Biochemist: The target is the YbjN domain-containing protein from Gleimia hominis.

Target sequence: MSVKEVTKPRVNKVLKELNVDPIAAEDGSLVAQYVDALISVSVEEHSVIVSTVWRGLFRERADVDKLLPFVNSLNEMFATGRVVATEDKEKSMIVIQSLPIATGLTDSQLKASLQAMLVTSSQLCDEAAARFPHLITWKKD

Starting minibinder: SAEEIKRWALEQIYGGSGAEPLPAELAFARALYEAGILSREEYEEAERFIRRRHRRFKERTRNELRYAYRVFGLDR

Here is the predicted structure of the unmutated complex.
Amino acid sequence: MSVKEVTKPRVNKVLKELNVDPIAAEDGSLVAQYVDALISVSVEEHSVIVSTVWRGLFRERADVDKLLPFVNSLNEMFATGRVVATEDKEKSMIVIQSLPIATGLTDSQLKASLQAMLVTSSQLCDEAAARFPHLITWKKD
Amino acid sequence: SAEEIKRWALEQIYGGSGAEPLPAELAFARALYEAGILSREEYEEAERFIRRRHRRFKERTRNELRYAYRVFGLDR
């Protein structure tokens, strides 16, 4: 019903309702492991930023050479965010999405938006896992 | 309406993540100024915000990678 300011406590509550149990990182962002990725949520003045760091690492030249074309192909399909390849020597894929919040959101709008962003993150990570299945790193049981 | 276009434009500028290439974001804000949608003051504010957010994006990404490496046991 009512449009309200989007605050970090409101975002934290919704993330818990979506079964993402975040903790506060040193920079104040909310972080959690979600599927095969790290999810980081930053509540900023004008937007909520959801960053998803896929677990796979691109180390070998053959994989690194395929990363940027793959990232570019994903970006051609998605208008609501951006996929980036990191600039580090061992490259990572990061999905970055923003939710404008300057005009506020109702509770249902906030929950639906965050849920959609998490679904998108999971789908893009699944695309990466399908394309580069050999890059899924060890899981420690 | 003109007011609706301006609201949309500001949402595109201020609601972004900083992940888009900096020149593209700056060009968008400049085009809005040249079209008369943004005043000079609004354009200068938008440029400063875009540049600051781009720096914030790089810093955030670096921190997220460090944390992810630790969480996944990939640090070294």

Structural biologist: All the structures and binding effects here come from computation, with no measurement behind them.

Biochemist: The first change is A19->I, in a binder loop where alanine rests against the target's R82 and I96. How does it fare?

Structural biologist: It is a poorer predicted binder, so alanine stays. Isoleucine reaches the same residues, but the binder's E11 and E20 lose packing against target P100 and R82. The branched side chain may nudge the loop out of position.

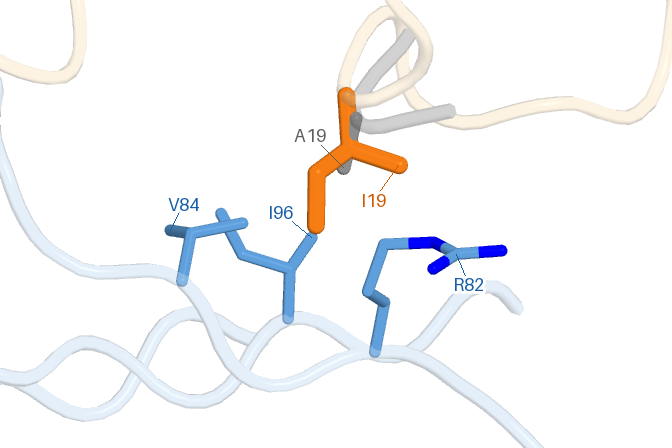
A19->I near target R82, V84 and I96, with the old side chain gray, the new one orange and target residues blue. These views use one predicted model apiece and draw its polar contacts as dashes; some don't hold up in repeat predictions, and the text doesn't count them.

Biochemist: What about Y14->A/Y69->F? Y14, in the binder's first helix, touches target H46, and Y69, in its third, touches target L57.

Structural biologist: That variant scores far below the starting design, with no reliable placement on the target. It removes a ring at 14 and a hydroxyl at 69, and either loss could matter.

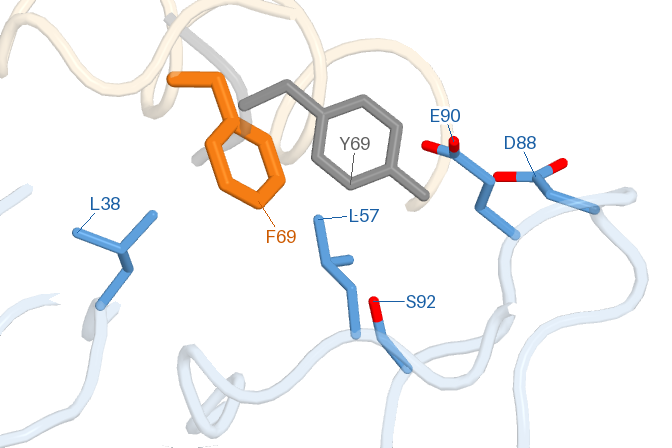
Y69->F with target L57, D88, E90 and S92.

Biochemist: In S17->L/N63->Y, the loop serine lies against target I49, while N63 in the third helix only grazes target D27.

Structural biologist: The pair is predicted to be severely damaging, and the starting design remains the parent sequence. The modelled complex is too uncertain to interpret, though both replacements demand more room.

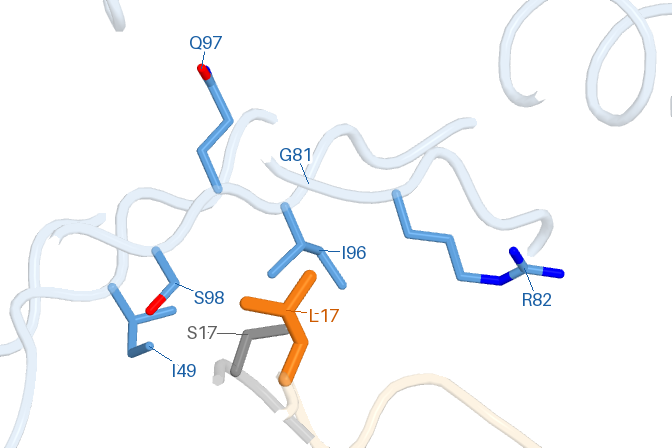
S17->L with target I49, I96 and S98.

Biochemist: Next is G15->A/E64->F. The backbone of G15, in the first helix, hydrogen-bonds to target S98. E64, in the third, hydrogen-bonds to target S40 and S51.

Structural biologist: This is a better predicted binder and becomes the parent sequence. A15 keeps the backbone bond and adds contact with target P100. F64 spreads across the target's strands at L38, I39, S40, S51 and V53. Covering that partly hydrophobic surface plausibly outweighs the lost hydrogen bonds, but the alanine may contribute too.

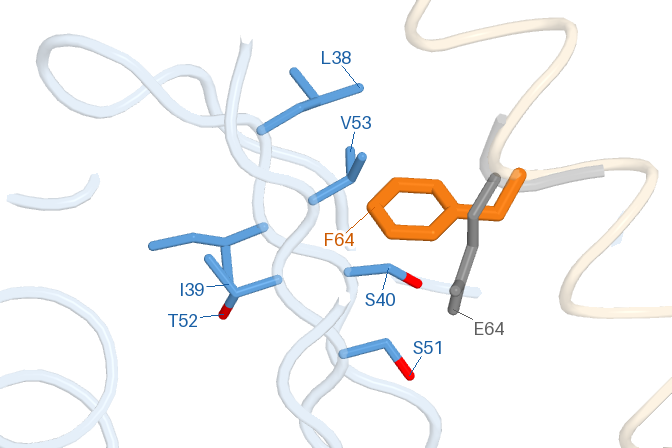
E64->F with target L38, I39, S40, S51, T52 and V53.

Biochemist: And R53->L/F57->H/Y69->R/F72->W, all in the third helix? R53 has no stable partner. On the target, F57 touches I96, Y69 meets L57 and S92, and F72 lies against A37, L38, V53 and R55.

Structural biologist: Together they are predicted to be advantageous, and all are carried forward. R69 forms a salt bridge with target D88 and hydrogen-bonds to S92 and the E90 backbone. W72 extends the aromatic contact to target W54. L53 still has no partner, and H57 only brushes target I96. A positive charge beside an acidic loop and a broader ring are both plausible gains, though neither is tested alone.

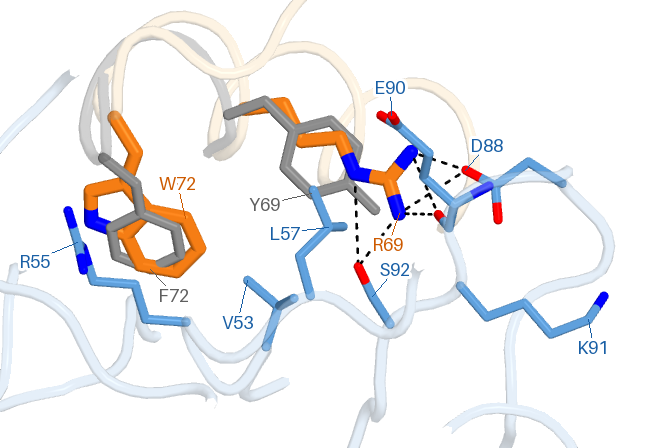
F72->W/Y69->R with target V53, R55, D88, E90 and S92.

Biochemist: Consider A15->S/F49->Y/R60->Q/L65->M. A15 meets target S98 and P100. From the third helix, F49 touches target H46, R60 pairs with E44 and leans on I49, and L65 touches T86.

Structural biologist: It scores below the parent sequence and is dropped. S15 and Y49 keep their partners, and M65 adds target V53 and I94. Q60 hydrogen-bonds to target S42 but cannot form the salt bridge, a possible cost that the added packing does not repay.

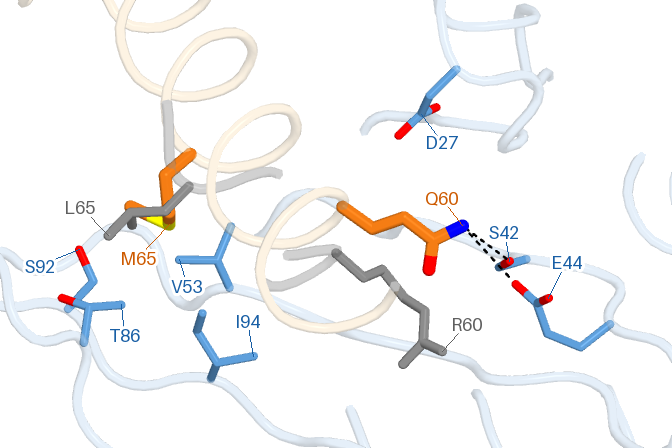
L65->M/R60->Q with target S42, E44, V53, T86 and I94.

Biochemist: How about Y14->F/S17->A/E20->D/K58->E? Y14 touches target H46, and the loop's E20 forms a salt bridge with target R82. S17 now only skims target I49, I96 and S98, as K58 in the third helix does E87.

Structural biologist: The result is a poorer predicted binder, so none is kept. F14 holds its contact, A17 and E58 have no stable partners, and the shorter D20 hardly reaches R82. Placing a negative charge near target E87 may also hurt.

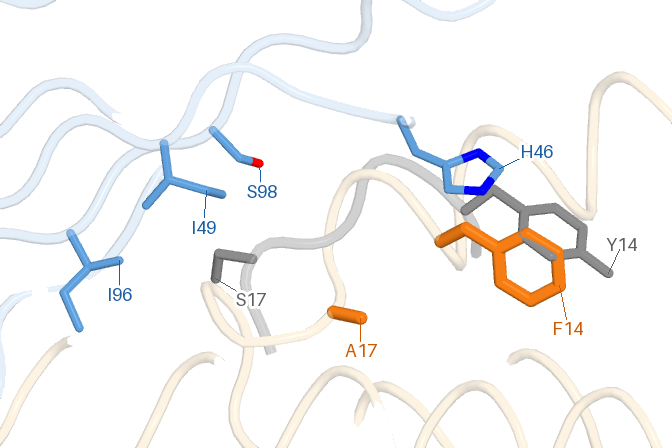
Y14->F/S17->A with target H46, I49, I96 and S98.

Biochemist: Then comes E20->A/R52->F/R56->V/K58->M. E20, R52 and R56 form salt bridges with target R82, E45 and E44, respectively, and K58 is marginally in touch with E87.

Structural biologist: This variant falls far below the parent sequence in predicted binding. The salt bridges vanish, A20 scarcely meets R82, and the other replacements find no lasting contact. Stripping positive charge from the third helix probably suits the target's acidic loops badly.

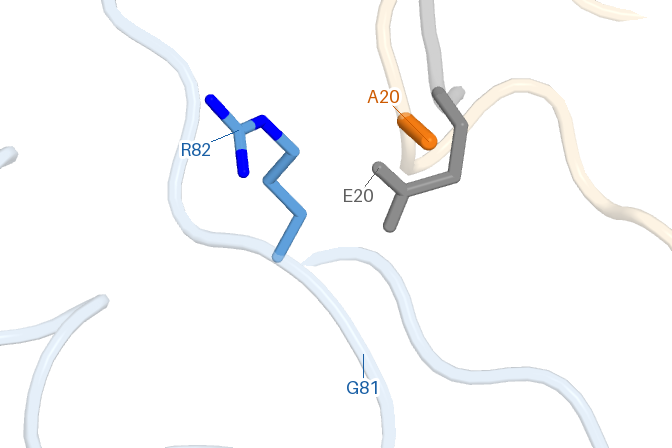
E20->A with target G81 and R82.

Biochemist: What does E20->Y do alone, replacing the glutamate paired with target R82?

Structural biologist: It is predicted to be very damaging. Tyrosine does lie against R82, but the binder's A19 loses both R82 and I96. The ring may gain its contact at the cost of unseating the loop.

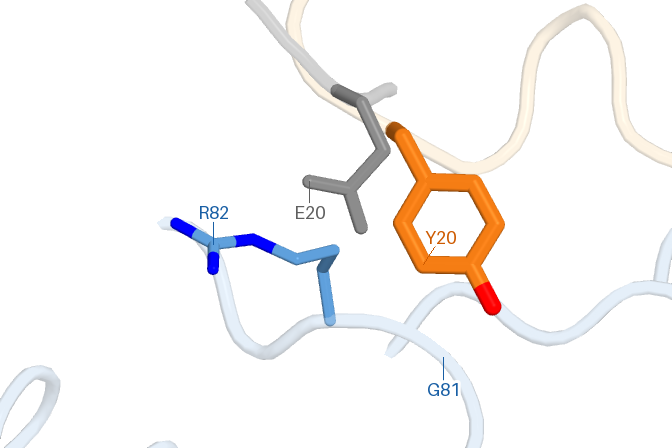
E20->Y beside target G81 and R82.

Biochemist: And S17->V, at the serine that lightly touches target I49, I96 and S98?

Structural biologist: Valine makes a much poorer predicted binder. It presses more closely on I96 and S98, while the binder's A19 loses I96. This loop seems sensitive to residue shape, so extra hydrophobic contact need not help.

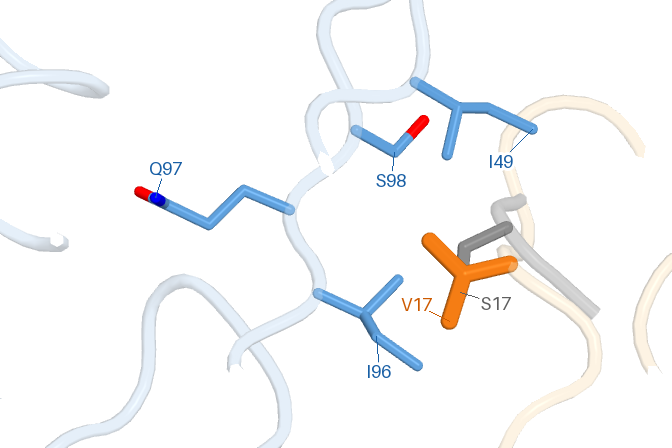
S17->V with target I49, I96, Q97 and S98.

Biochemist: Take A15->E/F49->Y/L65->V/G73->V. On the target, A15 meets S98 and P100, F49 meets H46, and L65 meets T86. G73, just beyond the third helix, has no regular partner.

Structural biologist: The combination scores below the parent sequence. V65 adds target I94 and V73 reaches W138, but E15 trades the S98 backbone bond and P100 for H46. The binder's Y14 and Y49 both lose H46, and A19 loses its packing against R82 and I96. Glutamate may be too large for position 15, although the changes cannot be separated.

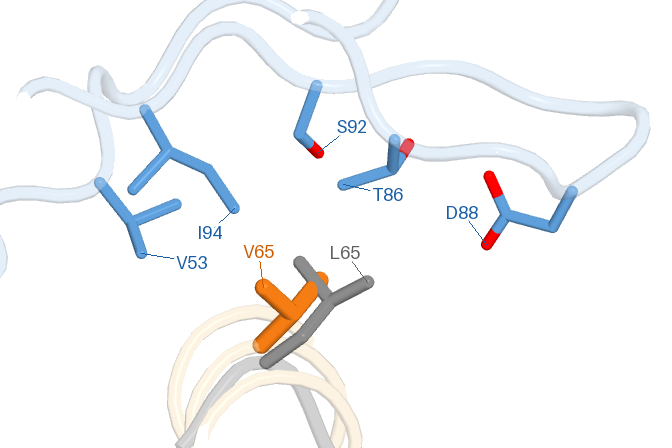
L65->V with target V53, T86 and I94.

Biochemist: What of S17->N/A19->L/R52->D/Y67->F? S17 has only glancing contacts, A19 sits against target R82 and I96, and R52 pairs with target E45. Y67, in the third helix, covers target V31 and L38.

Structural biologist: These are predicted to be strongly damaging together. F67 keeps its partners and N17 just brushes target S98, while L19 loses R82 and D52 loses the salt bridge. A bulkier loop and a reversed charge near E45 are both suspects.

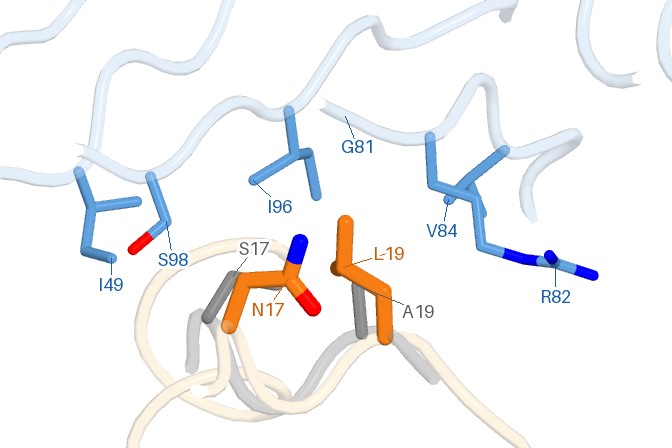
A19->L/S17->N with target I49, R82, I96 and S98.

Biochemist: Now R60->M/A68->Q. R60 engages target E44 and I49, and A68, further along the same helix, touches target L38.

Structural biologist: That scores far below the parent sequence. M60 makes only faint contacts and no salt bridge. Q68 adds target V53 and a hydrogen bond to S92, while the binder's R69 loses its bonds to S92 and the E90 backbone. Glutamine may compete with that arginine, on top of the charge lost at 60.

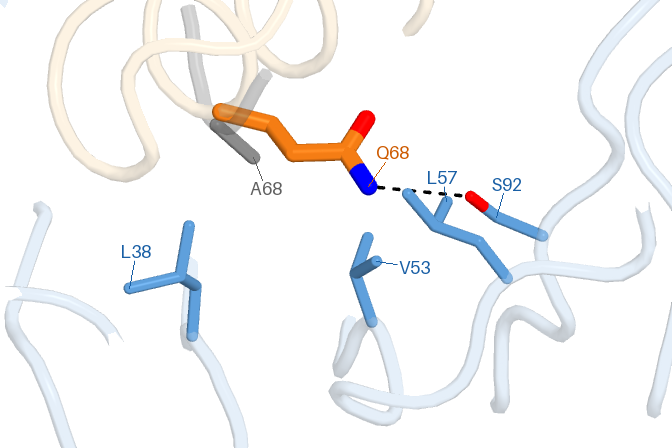
A68->Q with target L38, V53, L57 and S92.

Biochemist: How does Y67->W fare, where tyrosine covers target V31 and L38?

Structural biologist: Tryptophan is predicted to be advantageous and joins the parent sequence. It keeps both contacts and adds target A32, probably because the larger ring covers more of this hydrophobic patch. Elsewhere, the binder's N63 gains a hydrogen bond to target D27, and L65 reaches I94.

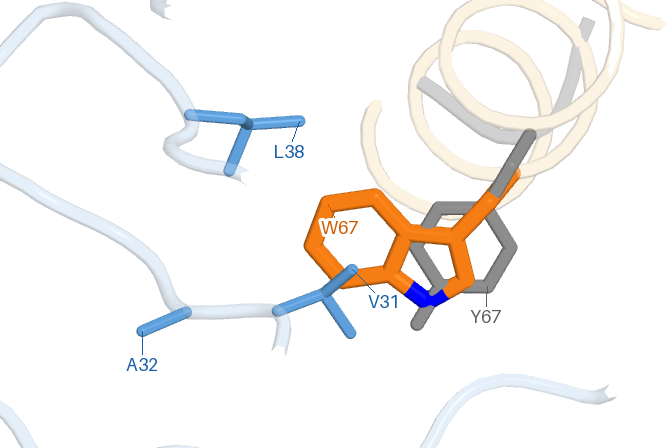
Y67->W with target V31, A32 and L38.

Biochemist: Next, S17->T/A19->M/R60->I/A68->I. S17 skims the target's strands, A19 meets R82 and I96, R60 meets E44 and I49, and A68 now only grazes L38 and V53.

Structural biologist: It is a far poorer predicted binder, with no dependable arrangement on the target. Contacts therefore cannot explain it, though enlarging small residues while removing R60 echoes earlier setbacks.

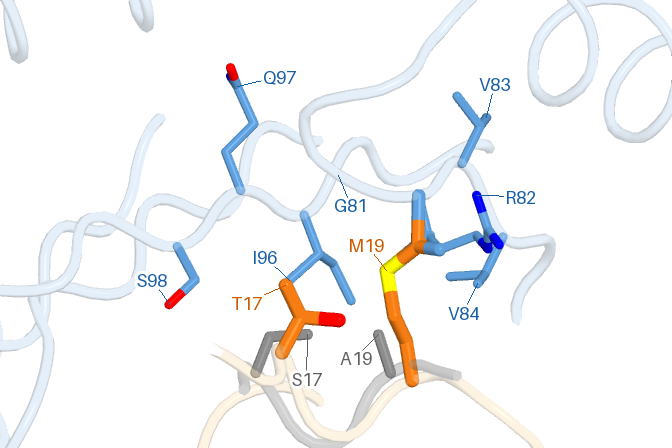
A19->M/S17->T with target R82, V84, I96 and S98.

Biochemist: What happens with E20->K, which reverses the charge paired with target R82?

Structural biologist: It is predicted to be tolerated, scoring about level with the parent sequence, which keeps glutamate. Lysine hardly touches R82, so the salt bridge appears dispensable. The binder's A19 retains its contacts, suggesting that tyrosine's problem at 20 is more about disturbing the loop than losing the charge.

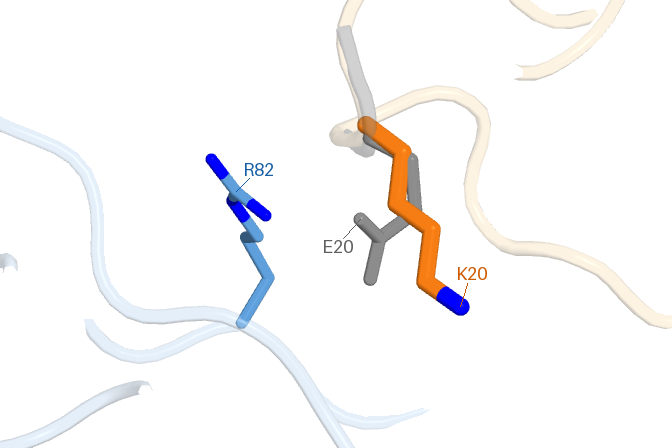
E20->K beside target R82.

Biochemist: And Q12->M, at a first-helix position with no consistent target contact?

Structural biologist: Predicted binding is essentially unchanged, and glutamine stays. Methionine finds no partner either, as might be expected away from the interface.

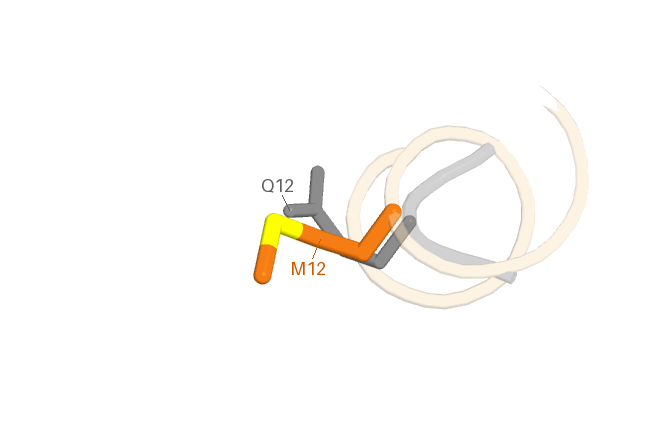
Q12->M, with no target residue close enough to be drawn.

Biochemist: Which design comes out best overall?

Structural biologist: The one carrying G15->A/R53->L/F57->H/E64->F/Y67->W/Y69->R/F72->W. It is a far better predicted binder than the starting design, with a confidently modelled interface.

Final sequence: SAEEIKRWALEQIYAGSGAEPLPAELAFARALYEAGILSREEYEEAERFIRRLHRRHKERTRNFLRWARRVWGLDR

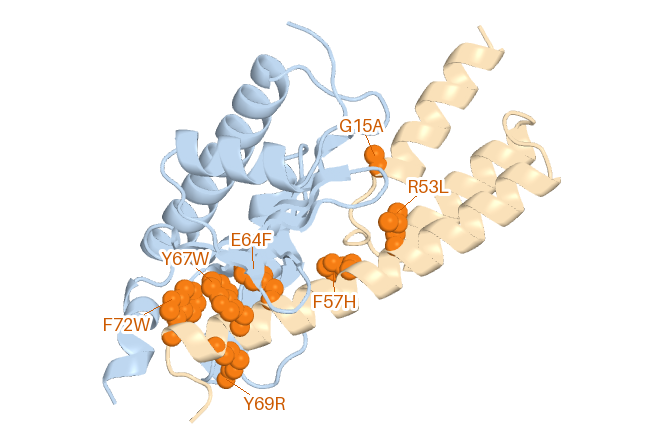
The whole final complex, with the target pale blue, the binder pale orange and side chains that differ from the start as orange spheres.

Biochemist: So what does this target want from a binder?

Structural biologist: The predictions favor large aromatics along the binder's third helix: F64 over the target's strands from L38 to V53, W67 on V31, A32 and L38, and W72 by V53, W54 and R55. Only W67 is supported by a single change. Around them, the predictions favor positive residues facing the target's acidic loops, with R56 and R60 at E44, K58 at E87 and R69 near D88 and E90, though that evidence comes from combined changes.

Elsewhere they favor small residues: A15 with its backbone bonded to target S98, serine at 17, alanine at 19 against target R82 and I96, and probably alanine at 68. The binder's Y14 and F49 supply rings beside target H46, and position 20 accepts glutamate or lysine. The changes to avoid, by these predictions, are branched or bulky residues at 17 and 19, tyrosine at 20, and probably loss of the third helix's target-facing positive charges.